# A nanobody against a Suppressor of fused-like protein

The target is a Suppressor of fused-like domain-containing protein from Actinomycetes: MSVAEDIEPRERGDGRVAALVYAGTPGPGYVTGFTYGLSLVPRPDWGAVARELAITVRSDDVEWCRVPARIVAALRGLGPSFRSGEVFGHVGRYVADSAMNSVVLGSPVIGGAGPLDLASGRGATGEADLVEILGVYPIHATEREYVQTHGAEALWRLGWDRVDPGRPSAVRT

The starting binder is a nanobody: QVQLQESGGGLVQAGGSLRLSCAVSGITFSEEWLYWYRQAPGKQRELVAIILDVGQAYYADSAKGRFTISRDNTKNTVYLQMDNLKPEDTAVYYCNAGDIFTSYWGQGTQVTVSS

Numbering runs sequentially along each chain, without an antibody scheme. All structures and binding effects here come from computer prediction, not from the bench.

The nanobody starts out over a hydrophobic patch formed by the target's Ala74, Leu75, Leu78 and Phe88, with His90, Arg70 and Glu11 around it. Every mutation below is in the binder, and the residues it is said to touch belong to the target.

## CDR3 and the hydrophobic patch

In CDR3, Asp99 grazes the target's Arg10 and His90, and Ser103 grazes Arg10. Does D99I + S103T give better predicted affinity than the starting design? No, far poorer. The mutant has no reliable placement on the target. Two side chains branched near the backbone may constrain the loop awkwardly.

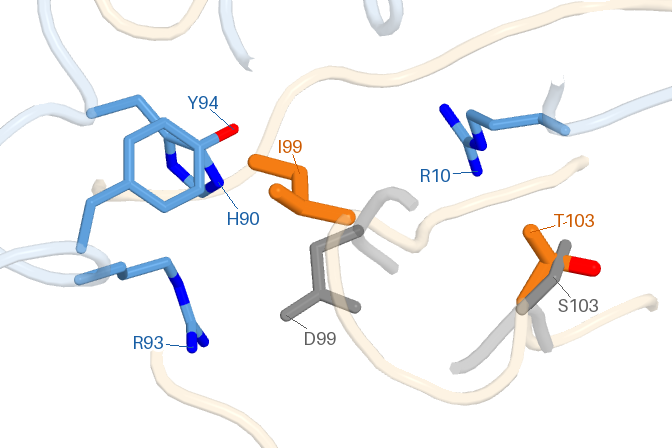
D99I + S103T near the target's Arg10 and His90, with old side chains gray, new ones orange and target residues blue. In every panel, a dashed line is a polar contact in that particular model; only those that persist from model to model count as bonds in the text.

Trp33 in CDR1 lies against Ala74, Leu75, Phe88 and His90, while Gln56 in CDR2 has no lasting contact. Is W33F + Q56N tolerated? No, much of the predicted affinity is lost, and the binding mode becomes uncertain. Since only Trp33 had steady contacts, a plausible reason is that the smaller ring cannot fill the patch.

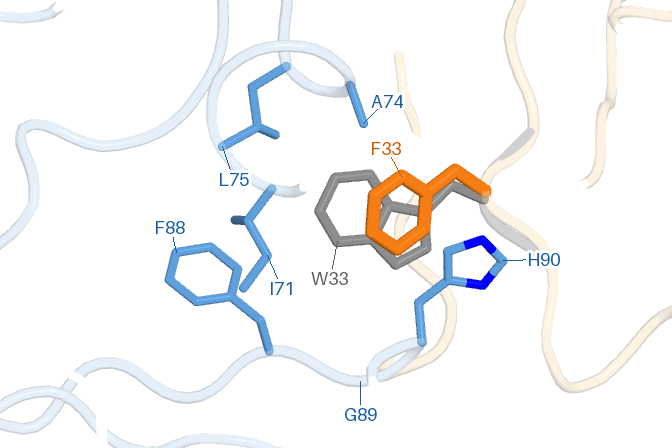
W33F beside the target's Ala74, Leu75, Phe88 and His90.

Return to Asp99 and Ser103, both brushing Arg10 and the former also His90. What does D99N + S103W do to predicted binding? It improves it, and this mutant becomes the best design so far. Asn99 makes a backbone hydrogen bond to Arg10 and rests against His90, while Trp103 covers Pro9 and Arg10. A broad ring suits a proline and the long, flat side chain of arginine, though neither mutation can be credited alone.

The binder also shifts. Its Tyr37 gains a hydrogen bond to the target's Asp14, and its Arg45 meets Glu11. In exchange, its Trp33 leaves His90, Leu52 leaves Phe88, and Asp53 loses its hydrogen bond to the Gly89 backbone.

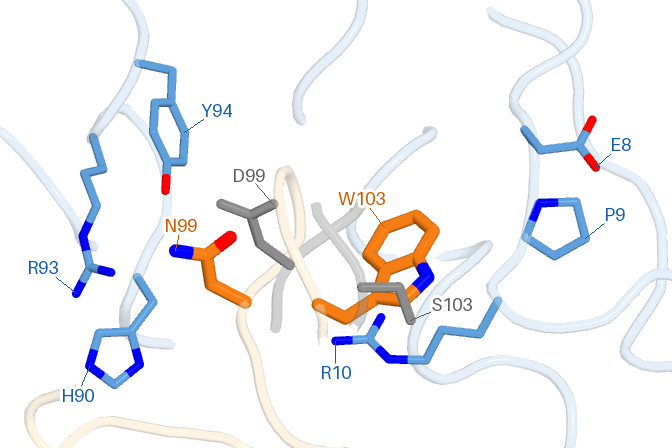
D99N + S103W with the target's Pro9, Arg10 and His90.

## Around the target's Arg10 and His90

Glu31 in CDR1 now leans on His90, and Asn96 in CDR3 both packs against Arg10 and hydrogen-bonds to it. Does E31T + N96R reduce affinity? Yes, predicted affinity drops sharply, and no convincing complex emerges. Arg96 would set one positive charge beside another and probably cannot stand in for the compact amide.

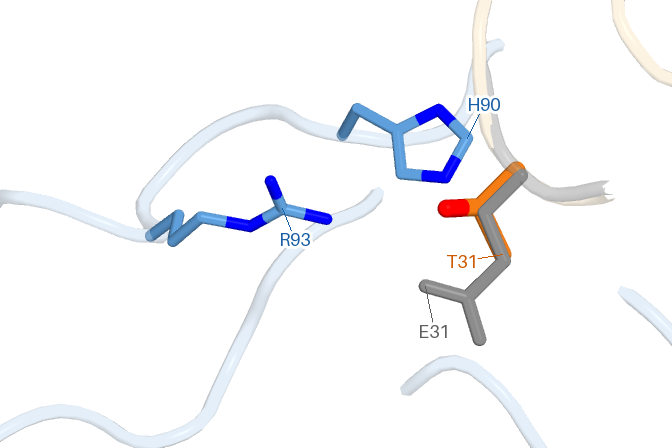
E31T near the target's His90 and Arg93.

Leu52 in CDR2 only skims Leu75, whereas Asn96 holds Arg10. Does L52F + N96R bind more tightly than the best design so far? No, it is predicted to bind far more weakly, again without a settled position. The shared N96R is the natural suspect, but it never appears alone.

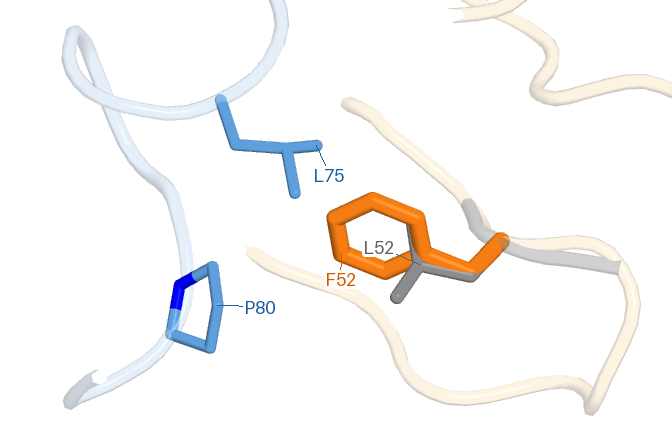
L52F near the target's Leu75 and Pro80.

Asn99 bridges Arg10 and His90, and Phe101, also in CDR3, packs against Arg70, Val91, Gly92 and Tyr94. Is N99F + F101M tolerated? No, the computed loss of affinity is large. Neither new residue keeps a steady contact. The binder's Asn96 lets go of Arg10 and its Tyr37 of Asp14, and both hydrogen-bond to the target's Arg76 instead. The altered loop apparently no longer seats the binder in the same place.

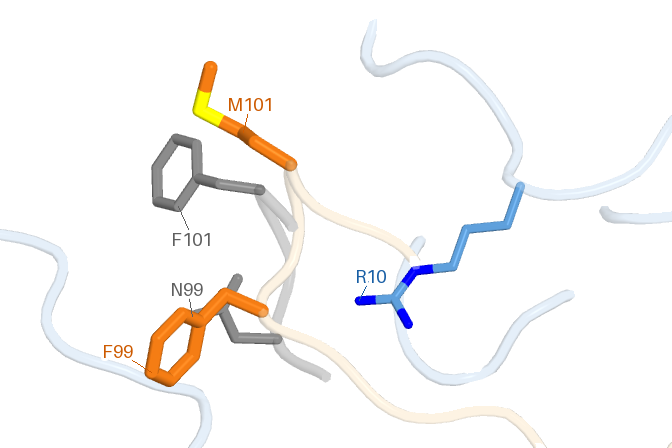
N99F + F101M with the target's Arg10.

Tyr58 in CDR2 covers Leu78, Gly79 and Pro80, while Asn99 sits between Arg10 and His90. How does Y58H + N99R affect predicted binding? It impairs it severely, leaving the docking unresolved. Histidine offers that nonpolar loop a smaller, more polar ring, and arginine may be too long and too positive beside Arg10.

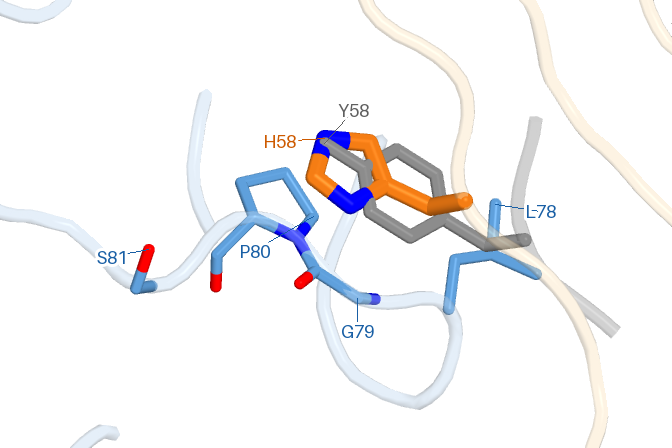
Y58H against the target's Leu78, Gly79 and Pro80.

## CDR3 along the target's N-terminal loop

Asn96 hydrogen-bonds to Arg10, and Trp103 lies across Pro9 and Arg10. Does N96W + W103Y reduce affinity? Yes, the modelled affinity falls steeply, and no trustworthy arrangement is found. Tryptophan may crowd position 96, while tyrosine gives less surface at 103.

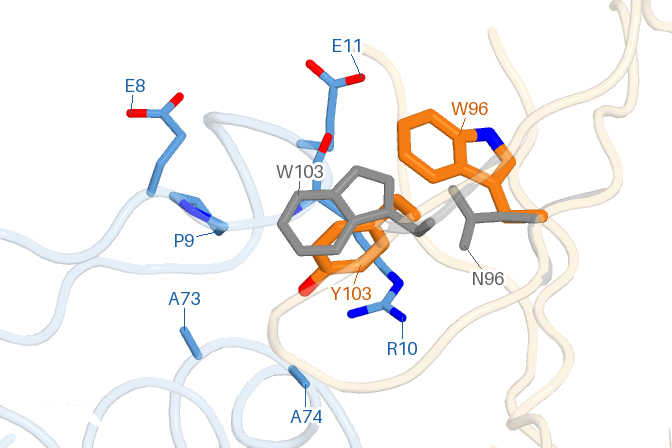
N96W + W103Y near the target's Pro9, Arg10 and Glu11.

Phe101 rests on Arg70 and the Val91 to Tyr94 stretch, and Trp103 on Pro9 and Arg10. Does F101Y + W103S give better predicted affinity? No, poorer, though the decline is less drastic. Tyr101 hydrogen-bonds to Arg70, and Ser103 touches Arg10 and hydrogen-bonds to Glu11. The binder moves, its Tyr37 trading Asp14 for Arg76 and its Tyr35 leaving Arg10. The new hydrogen bonds seem not to repay the lost packing.

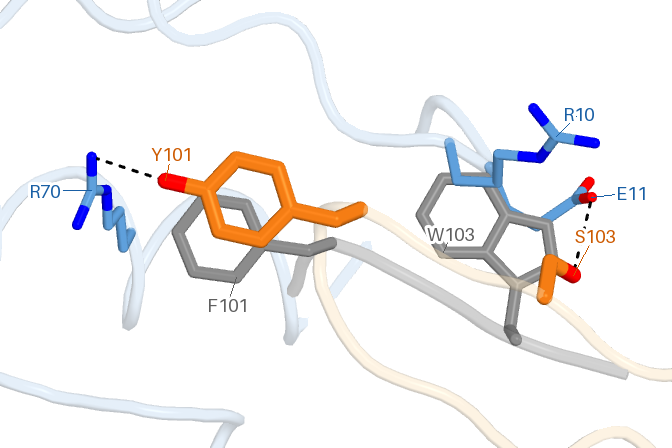
F101Y + W103S with the target's Arg10, Glu11 and Arg70.

Asn96 grips Arg10, which Gly98 in CDR3 only just reaches. Is N96E + G98Q tolerated? No, predicted affinity is greatly reduced, and the complex is poorly defined. Glutamate might seem a natural partner for arginine, but it is longer than asparagine and the target's Glu11 is close by. Replacing glycine may also cost the loop room or flexibility.

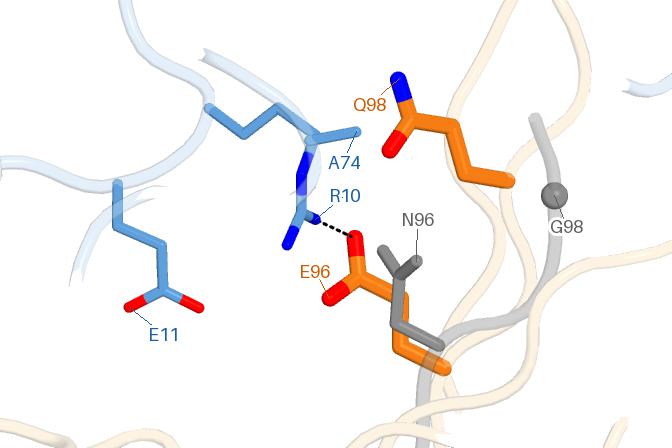
N96E + G98Q near the target's Arg10, Glu11 and Ala74.

Trp33 sits on Ala74, Leu75 and Phe88, and Trp103 on Pro9 and Arg10. What does W33M + W103R mean for predicted binding? It weakens it greatly, and the binder finds no definite seat. Two large, rigid rings give way to flexible chains, which probably cover these surfaces less well.

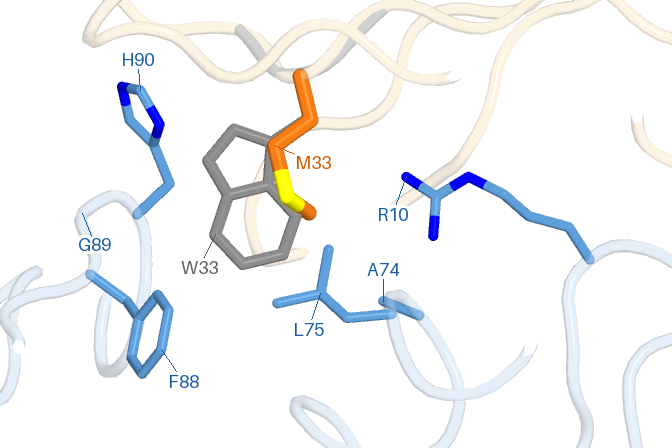
W33M beside the target's Ala74, Leu75 and Phe88.

## CDR1 and CDR2 together with CDR3

Glu31 touches His90, as does Asn99, whose backbone also bonds to Arg10. Does E31L + N99Q reduce affinity? Yes, heavily in the prediction, with no clear binding mode. Glutamine keeps the amide but adds a carbon, so length may matter at 99. Losing the polar Glu31 could equally be responsible.

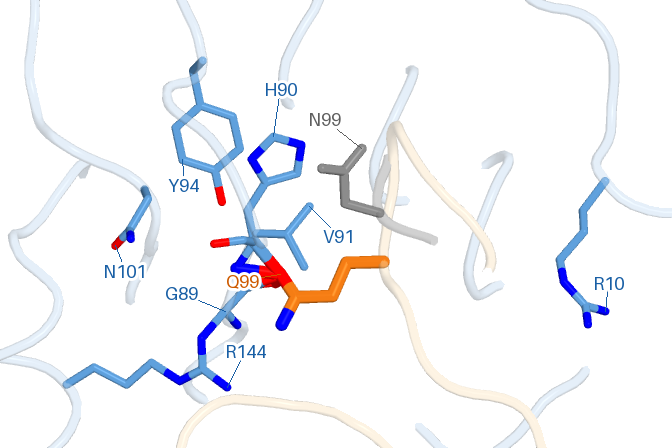
N99Q among the target's Arg10, His90, Val91 and Tyr94.

Tyr58 spans Leu78 to Pro80, and Asn99 links Arg10 with His90. Does Y58P + N99Y improve on the best design so far? No, computed affinity is far poorer and the placement doubtful. Proline removes the aromatic ring and may distort the backbone, while tyrosine could be too bulky at 99.

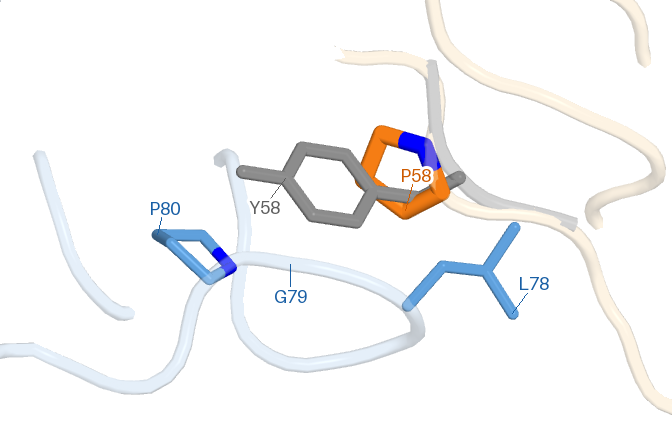
Y58P beside the target's Leu78, Gly79 and Pro80.

Val54 in CDR2 lightly touches Gln148, and Phe101 meets Arg70, Val91, Gly92 and Tyr94. Is V54N + F101I tolerated? Yes, and predicted affinity even improves, so both mutations are carried forward. Asn54 still only grazes Gln148, and Ile101 packs against Tyr94 alone. The contacts do not explain the gain. A compact, branched residue may suit the loop at 101, or a polar one the edge at 54.

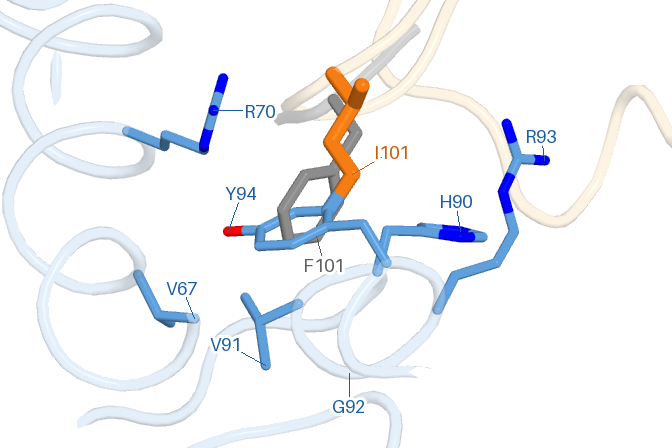
F101I near the target's Arg70, Val91 and Tyr94.

Leu52 skims Leu75, and Trp103 covers Pro9 and Arg10. What does L52F + W103F do to predicted binding? It impairs it badly, and no dependable complex results. Phenylalanine may be too small at 103, although L52F has now appeared in two much weaker mutants and could share the blame.

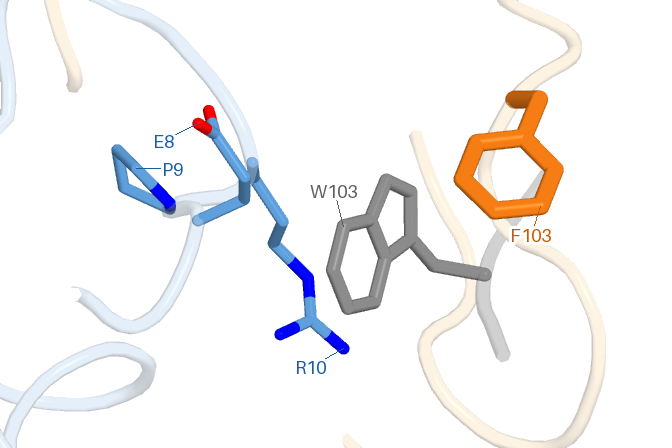
W103F beside the target's Glu8, Pro9 and Arg10.

## The whole interface

The best design overall carries V54N + D99N + F101I + S103W. It is predicted to bind far better than the start, with a confidently modelled interface.

Its sequence is: QVQLQESGGGLVQAGGSLRLSCAVSGITFSEEWLYWYRQAPGKQRELVAIILDNGQAYYADSAKGRFTISRDNTKNTVYLQMDNLKPEDTAVYYCNAGNIITWYWGQGTQVTVSS

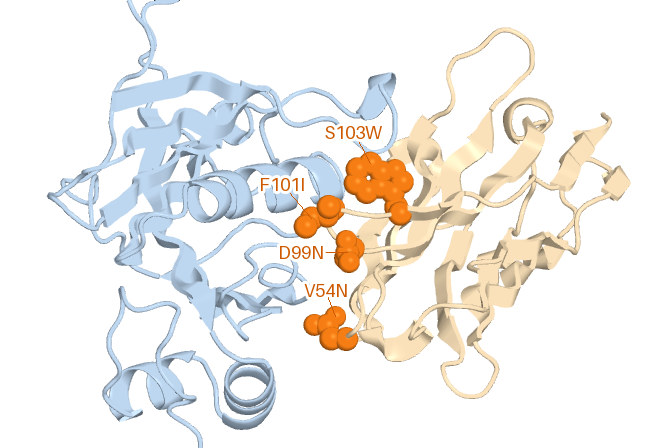
The final complex, with the target pale blue, the binder pale orange and side chains that differ from the start as orange spheres.

So what does this target want? The predictions favor a binder that surrounds the target's Arg10. Small, neutral amides at binder positions 96 and 99 go with hydrogen bonds to it, the second through the backbone, and Trp103 covers it along with Pro9. The binder's Tyr35 and Trp105 add packing there. Nearby, its Arg45 forms a salt bridge with Glu11, and its Tyr37 hydrogen-bonds to Asp14.

They also favor hydrophobic cover across the rest of the site: the binder's Trp33 on Ala74, Leu75 and Phe88, its Tyr58 on Leu78 to Pro80, and its Leu47 and Ile50 on Leu78. In CDR3, the aliphatic Ile100 meets the target's Arg70, Ile71, Val91 and Tyr94, with Ile101 also on Tyr94.

The predictions argue against longer, bulkier or charged residues at 96 and 99, and against giving up Trp33, Tyr58 or Trp103. Mutants that replaced Glu31 or put phenylalanine at 52 also fared poorly. Because the mutations always came in pairs, these are patterns across mutants, and the effect of any single residue remains an inference.